Scientist: The target is a WGR domain-containing protein from Chromatiaceae: MYRWINDENGRHYQVILTQDLFGTWTLIASWGARDSRHGGAKRTSLPSREAGLARLKEIDRRRRRNGYRLVRGKLPDAESADS

The starting minibinder is: DLKELVKILKESMKISAEKVLKLISGNPEKISKIRKRLDNVDSLFDEIAKDSKNGGVAYSTLIIDIFEINSKKLKEVLESQ

Predicted structure:
């Protein structure tokens, strides 16, 4: 499980990359704000674990650009050999 | 309470999963994979519920979505027989 928080606005973002019982990889995201009942969720089916990891790296890059920091989970090095 | 929600959803998923496993009883490798993935899902439910002080509605949404993606596929298999 991966969790980002934005200390400036009290928002949080969670992602789970998991395989369902039949082997389909799924990325499940949820978000909200501290002291709020409002939020959202999204789920995305993925063709492989590797596709899920690539999506997760892009999420991390986007969250960091928007003022979030990762507080739970450990991602591969953002400056991977592909850059 | 997220722990009570998790307890209910685990039991519901286990019942549905056991019905599906009986339908595929001739494929031991597939049975073993589904049982392992069920254990992984159970552990994931517990991980989220244990951290419930941080998550509120967002964590209950995660738990329900995990349940729904798996339960829907189990139901589809059971209805296709």
């Amino acid at each position: 499980m991966y969790r980002w928080i934005n200390d400036e606005n009290g928002r949080h973002y969670q992602v789970i990359l998991t395989q369902d019982l039949f082997g389909t990889w799924t990325l499940i995201a949820s978000w909200g704000a501290r002291d709020s009942r409002h939020g959202g969720a999204k789920r995305t089916s993925l063709p492989s674990r590797e596709a899920g990891l690539a999506r997760l790296k892009e999420i991390d890059r986007r969250r960091r650009r928007n003022g979030y920091r990762l507080v739970r989970g450990k991602l591969p090095d953002a400056e991977s050999a592909d850059s | 309470d997220l722990k009570e929600l998790v307890k209910i959803l685990k039991e519901s998923m286990k019942i549905s999963a056991e019905k599906v496993l009986k339908l595929i009883s001739g494929n031991p490798e597939k049975i073993s994979k589904i049982r392992k993935r069920l254990d992984n899902v159970d552990s994931l439910f517990d991980e989220i519920a244990k951290d419930s002080k941080n998550g509120g509605v967002a964590y209950s949404t995660l738990i329900i979505d995990i349940f729904e993606i798996n339960s829907k596929k189990l139901k589809e298999v059971l209805e296709s027989q």

Colleague: Nothing here is measured; every structure and every effect on binding is a model's prediction.

Scientist: With binder edits R37->E, L38->F and K73->R, is binding stronger or weaker?

Colleague: Far weaker than the start, as predicted. Originally, all three pack against the target's D20-to-G23 turn; R37 hydrogen-bonds to target L21's backbone, and K73 forms a salt bridge with target D20. The variant has no reliable pose, so disruption there is only an inference.

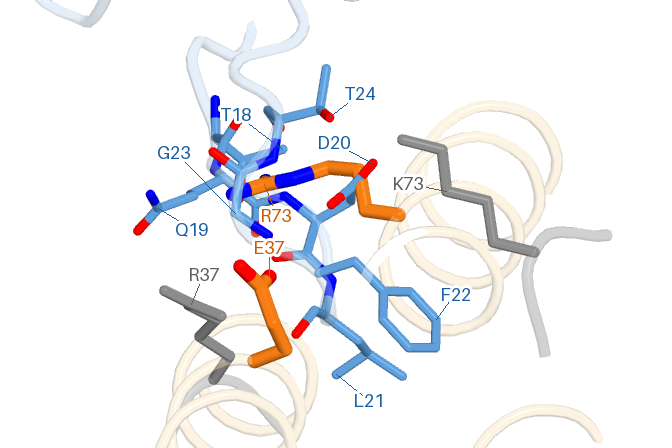
K73->R and R37->E overlaid on the earlier pose near target D20, L21 and F22, with old side chains gray, new ones orange and target residues blue. Here and below, any dashes link polar atoms that lie close in one sampled model; a bond that most other predictions lack is treated as absent in the text.

Scientist: Should D51->E, N54->K and D65->V be considered a gain in binding?

Colleague: Yes, a predicted gain, and all three enter the running best. E51 keeps the salt bridge to target R72, and K54 the backbone hydrogen bond to target R3. Where D65 grazed target I28 and R43, V65 packs against them. Better nonpolar contact may explain the gain, though no edit is isolated.

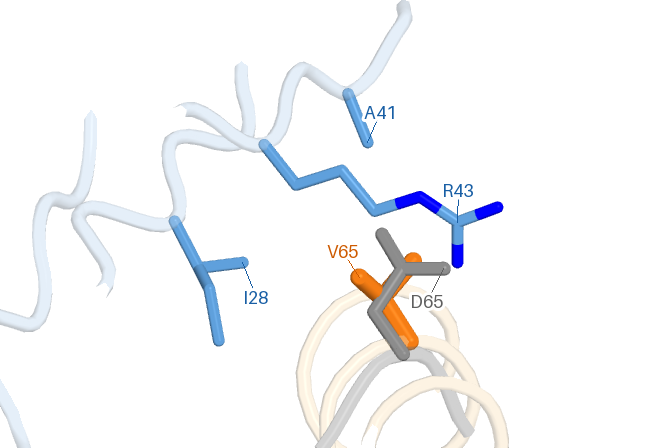
D65->V beside target I28, A41 and R43.

Scientist: Is the design with R37->I, L62->W and I69->Y a stronger binder?

Colleague: No, it's predicted to be far weaker, with no dependable pose. In the running best, L62 lies against target I16, I28 and S30, and I69 against target I28 and R43. Large rings may not fit against these strands.

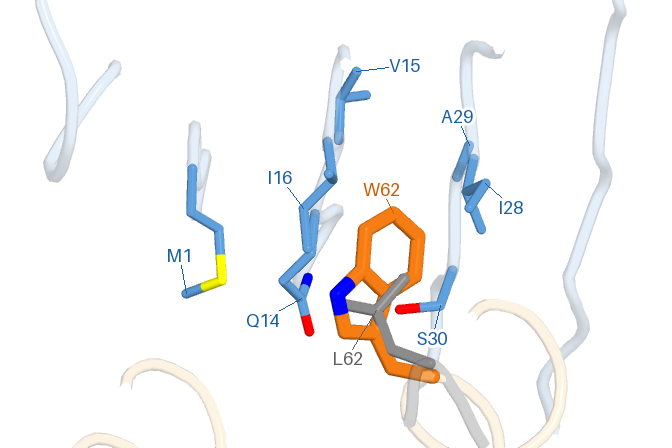
L62->W overlaid on the earlier pose near target I16, I28 and S30.

Scientist: Are I34->V, L62->W and N70->L likely to hurt the interaction?

Colleague: Yes, severely, the model predicts. I34 normally touches target F22, and N70 hydrogen-bonds to target L21's backbone, which a leucine side chain cannot do. Tryptophan at 62 is again a suspect, but the new contacts are uncertain.

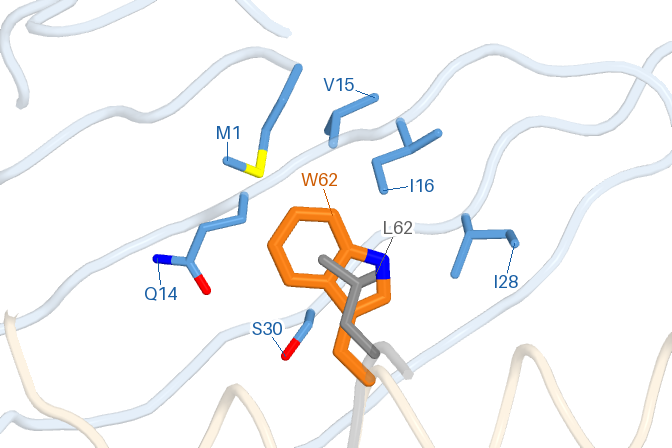
L62->W beside target Q14, I16 and I28.

Scientist: Stronger or weaker with L38->T, E51->N and L74->I?

Colleague: Far weaker in the prediction, without a trustworthy pose. Both leucines contact target L21, and E51 pairs with target R72. Reshaping that nonpolar cover while removing the charge could weaken two sites together.

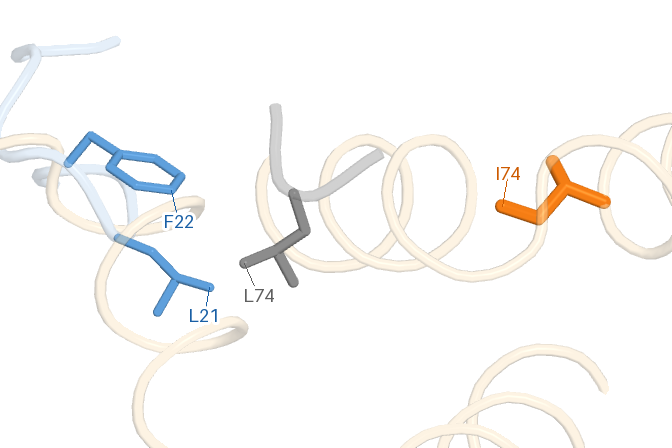
L74->I overlaid on the earlier pose near target L21 and F22.

Scientist: Do I34->L, A58->S and I69->L count as a gain?

Colleague: No, a large predicted loss. I34 meets target F22, A58's backbone bonds to target S30, and I69 rests on target I28 and R43. The variant cannot be placed reliably, and those contacts don't explain why such mild edits cost so much.

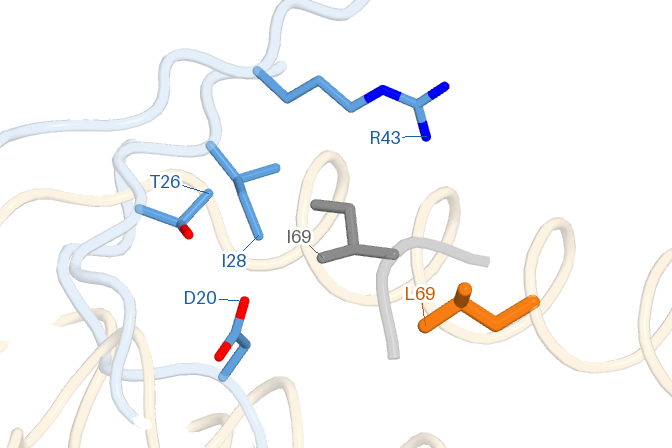
I69->L overlaid on the earlier pose near target I28 and R43.

Scientist: Do G55->T, L62->Y and N70->S make a stronger binder?

Colleague: No, a far weaker one is predicted, its pose unresolved. Loop residue G55 only brushes target R3 and H12. Tyrosine might crowd target I16 and I28, while serine might fall short of target L21's backbone.

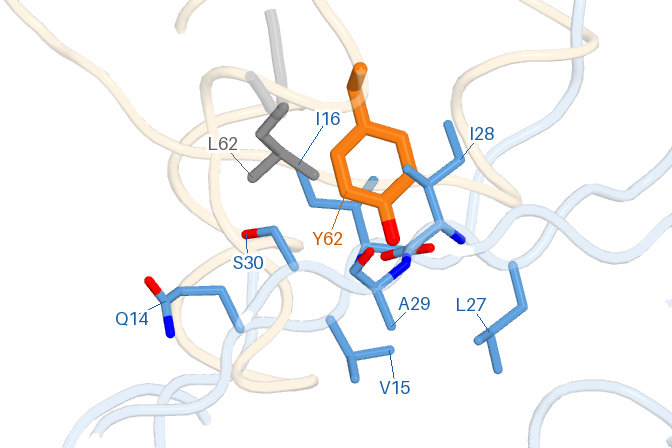
L62->Y overlaid on the earlier pose near target I16, I28 and S30.

Scientist: Would L38->F, E68->K and K73->R hurt?

Colleague: Yes, predicted binding drops sharply, leaving no credible pose. E68 makes little contact with target R43, but lysine could repel it. L38->F and K73->R also shared an earlier loss, hinting that the target's turn around L21 dislikes added bulk.

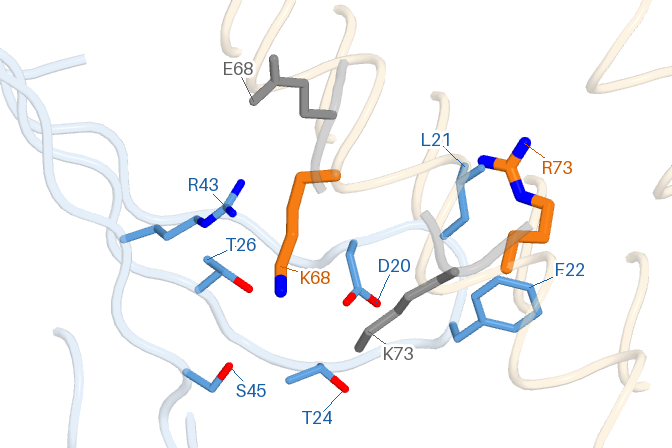
K73->R and E68->K overlaid on the earlier pose near target D20 and R43.

Scientist: Pick the word for R37->H, I69->F and K73->R: stronger or weaker?

Colleague: Weaker by far, as modelled, with uncertain contacts. Histidine may miss target L21's backbone, phenylalanine may crowd target I28, and arginine may not reproduce lysine's bonds to target D20 and T24 despite keeping its charge.

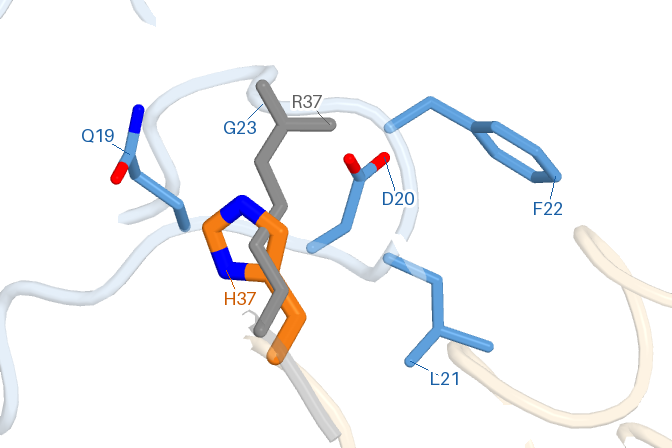
R37->H beside target L21, F22 and G23.

Scientist: Is the design with S12->K, D42->S and I66->L a gain?

Colleague: No, predicted binding is about equal, so the running best stays. Positions 12 and 42 make no lasting target contact either way, and L66 touches target I28 as isoleucine did. New contacts elsewhere, including binder Y59 with target R3, bring no clear benefit.

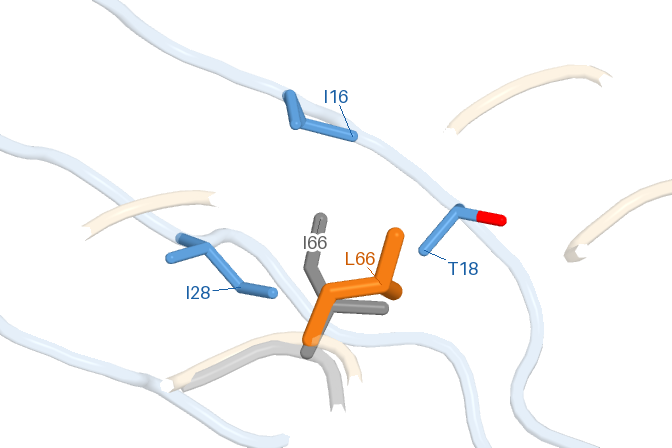
I66->L beside target I16, T18 and I28.

Scientist: Is binding stronger with M13->R, I34->V and L62->N?

Colleague: No, it's computed to be far weaker, with no convincing pose. M13 and I34 cover target L21 and F22 respectively, and L62 covers target I16 and I28. Polar or shorter replacements plausibly suit these greasy patches poorly.

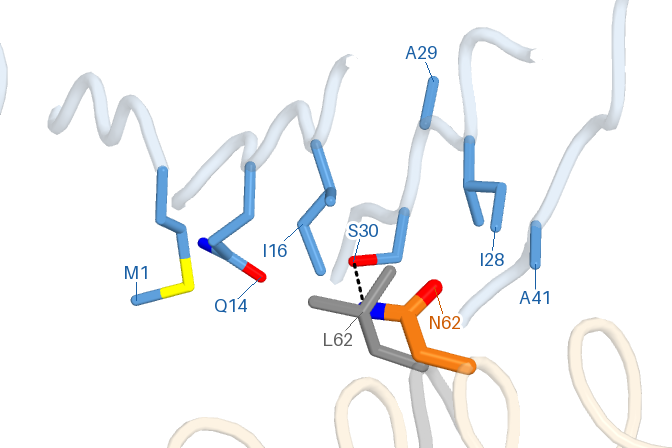
L62->N beside target I16, I28 and S30.

Scientist: Could you tell me whether V57->S, T61->K and L62->M are likely to hurt?

Colleague: No, they're predicted to help, and all three join the running best. Positions 57 and 61 previously offered little contact. Now S57 hydrogen-bonds to the backbone of the target's own R37, and K61 to that of target G39 while touching G40. Flexible M62 keeps leucine's partners and adds target Q14. Any of these could contribute.

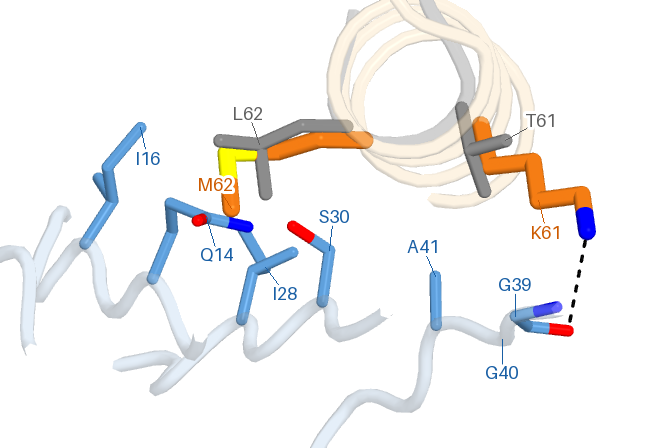
L62->M and T61->K beside target Q14, I28, G39 and G40.

Scientist: Stronger or weaker with I15->K, A58->S and I69->L?

Colleague: Neither; predicted binding is about equal, and the edits aren't kept. Position 15 stays off the interface. S58 bonds to target W31's backbone instead of S30, and L69 trades target I28 for D20 and T26. This tolerance casts suspicion on I34->L in the earlier loss with these two edits, though the backgrounds differ.

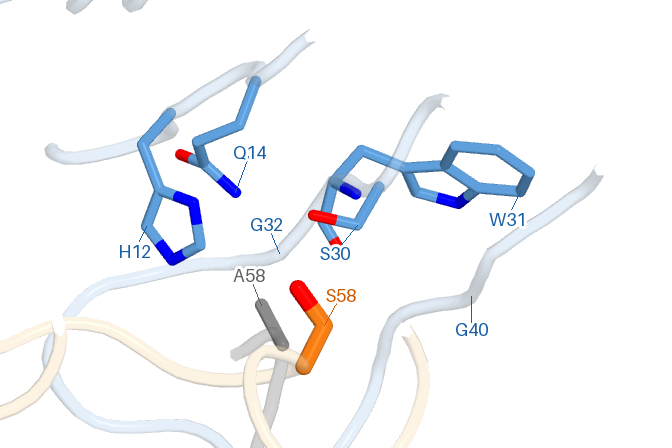
A58->S beside target S30 and W31.

Scientist: Should K50->E, G56->A and A58->S be considered a gain?

Colleague: No, they're neutral in the model and aren't carried forward. Position 50 has no stable target partner, A56 just grazes target R3 and H12, and S58 hydrogen-bonds to target Q14 and S30. Those bonds may only repay the cost of displacing water.

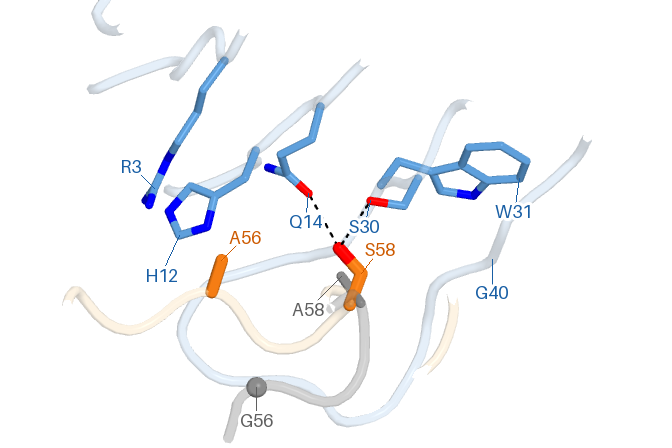
A58->S and G56->A beside target H12, Q14 and S30.

Scientist: Is the design with L44->S, A58->Q and K61->Y stronger?

Colleague: No, it's predicted to be weaker. S44 exchanges packing on target I16 and T18 for a hydrogen bond to T18. Q58 bonds to target R37's backbone instead of S30, and Y61 loses the bond to target G39. The new bonds apparently don't cover the losses.

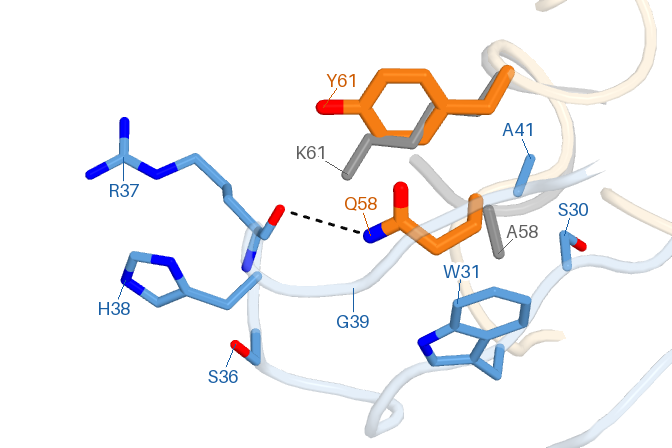
A58->Q and K61->Y beside target S30, R37 and G39.

Scientist: Are R37->M, L38->V and N70->H likely to hurt?

Colleague: Yes, a large loss is predicted. M37 still touches target L21, but V38 loses contact, and neither M37 nor H70 bonds to L21's backbone. Binder M13 also loses target L21, and binder I34 slips from target F22 to L21, suggesting a looser grip on the whole turn.

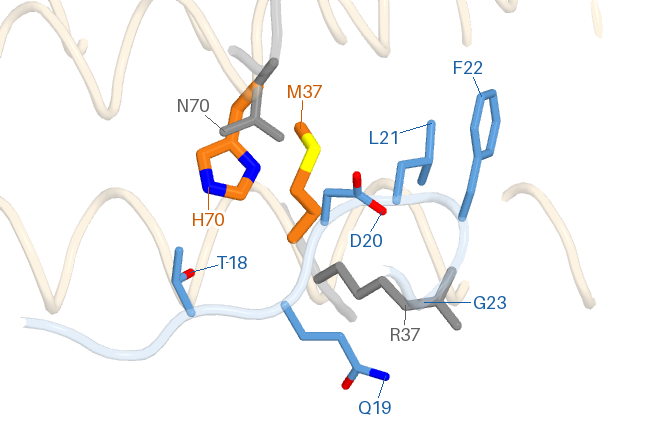
R37->M and N70->H beside target D20, L21 and F22.

Scientist: Which is it for A58->Y, I69->V and L74->K, stronger or weaker?

Colleague: Much weaker, the model says, and the pose shifts. Y58 leans on target H12 without the bond to S30, V69 trades target I28 for T26, and K74 abandons target L21 and F22. Bulk at 58 or charge at 74 could each displace the helix.

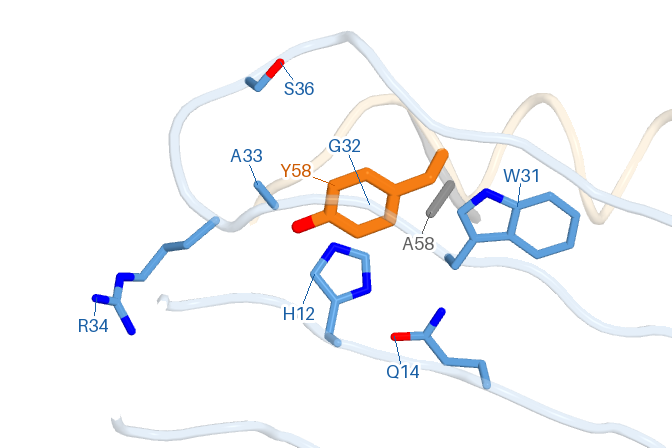
A58->Y beside target H12, Q14 and W31.

Scientist: Do R37->L, Y59->E and K73->L gain binding?

Colleague: No, predicted binding falls steeply. Both leucines still touch the target's turn, but the bonds to target D20, T24 and L21's backbone that these positions made vanish. E59 forms a salt bridge with target R3 but gives up packing on target M1 and Q14. The turn seems to need polar partners as well as cover.

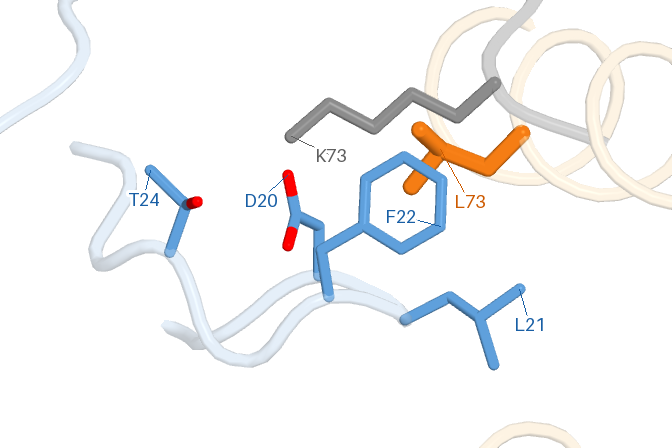
K73->L beside target D20, L21, F22 and T24.

Scientist: Would M13->L, I63->F and I69->H hurt the interaction?

Colleague: Yes, they're expected to weaken it. L13 retains target L21, and position 63 remains out of contact. H69 hydrogen-bonds to target D20 and R43 but leaves I28. That may be a poor trade, although F63 could also disturb the binder's fold.

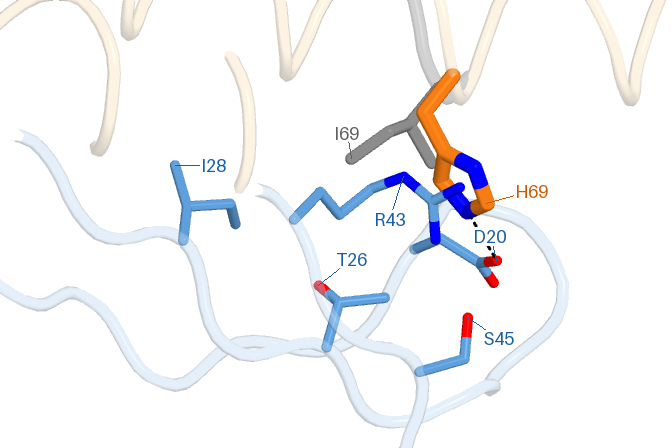
I69->H beside target D20, I28 and R43.

Scientist: Which design is best overall?

Colleague: The one carrying D51->E, N54->K, V57->S, T61->K, L62->M and D65->V, predicted to bind far better than the start, with a confidently modelled interface: DLKELVKILKESMKISAEKVLKLISGNPEKISKIRKRLDNVDSLFDEIAKESKKGGSAYSKMIIVIFEINSKKLKEVLESQ

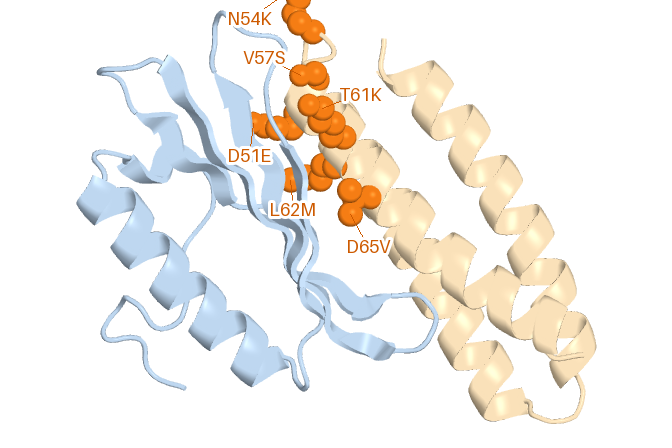
The final complex, with the target pale blue, the binder pale orange and side chains changed from the start as orange spheres.

Scientist: What does this target want from a binder?

Colleague: The predictions favor nonpolar cover for target L21 and F22 from binder M13, I34, L38, L74 and V77, with binder R37, N70 and K73 supplying polar bonds to that turn. Over the target's strands, they favor aliphatic side chains at binder 44, 48, 65, 66 and 69, methionine or leucine at 62, a small residue at 58 and tyrosine at 59. At the edges, binder E47 and E51 pair with target R72, while binder S57 and K61 reach the target's backbone.

They disfavor rings at binder 58, 62 or 69, polar replacements in the nonpolar patches, and changes to binder R37, N70 or K73. Because the edits come in groups, each single-position preference remains an inference.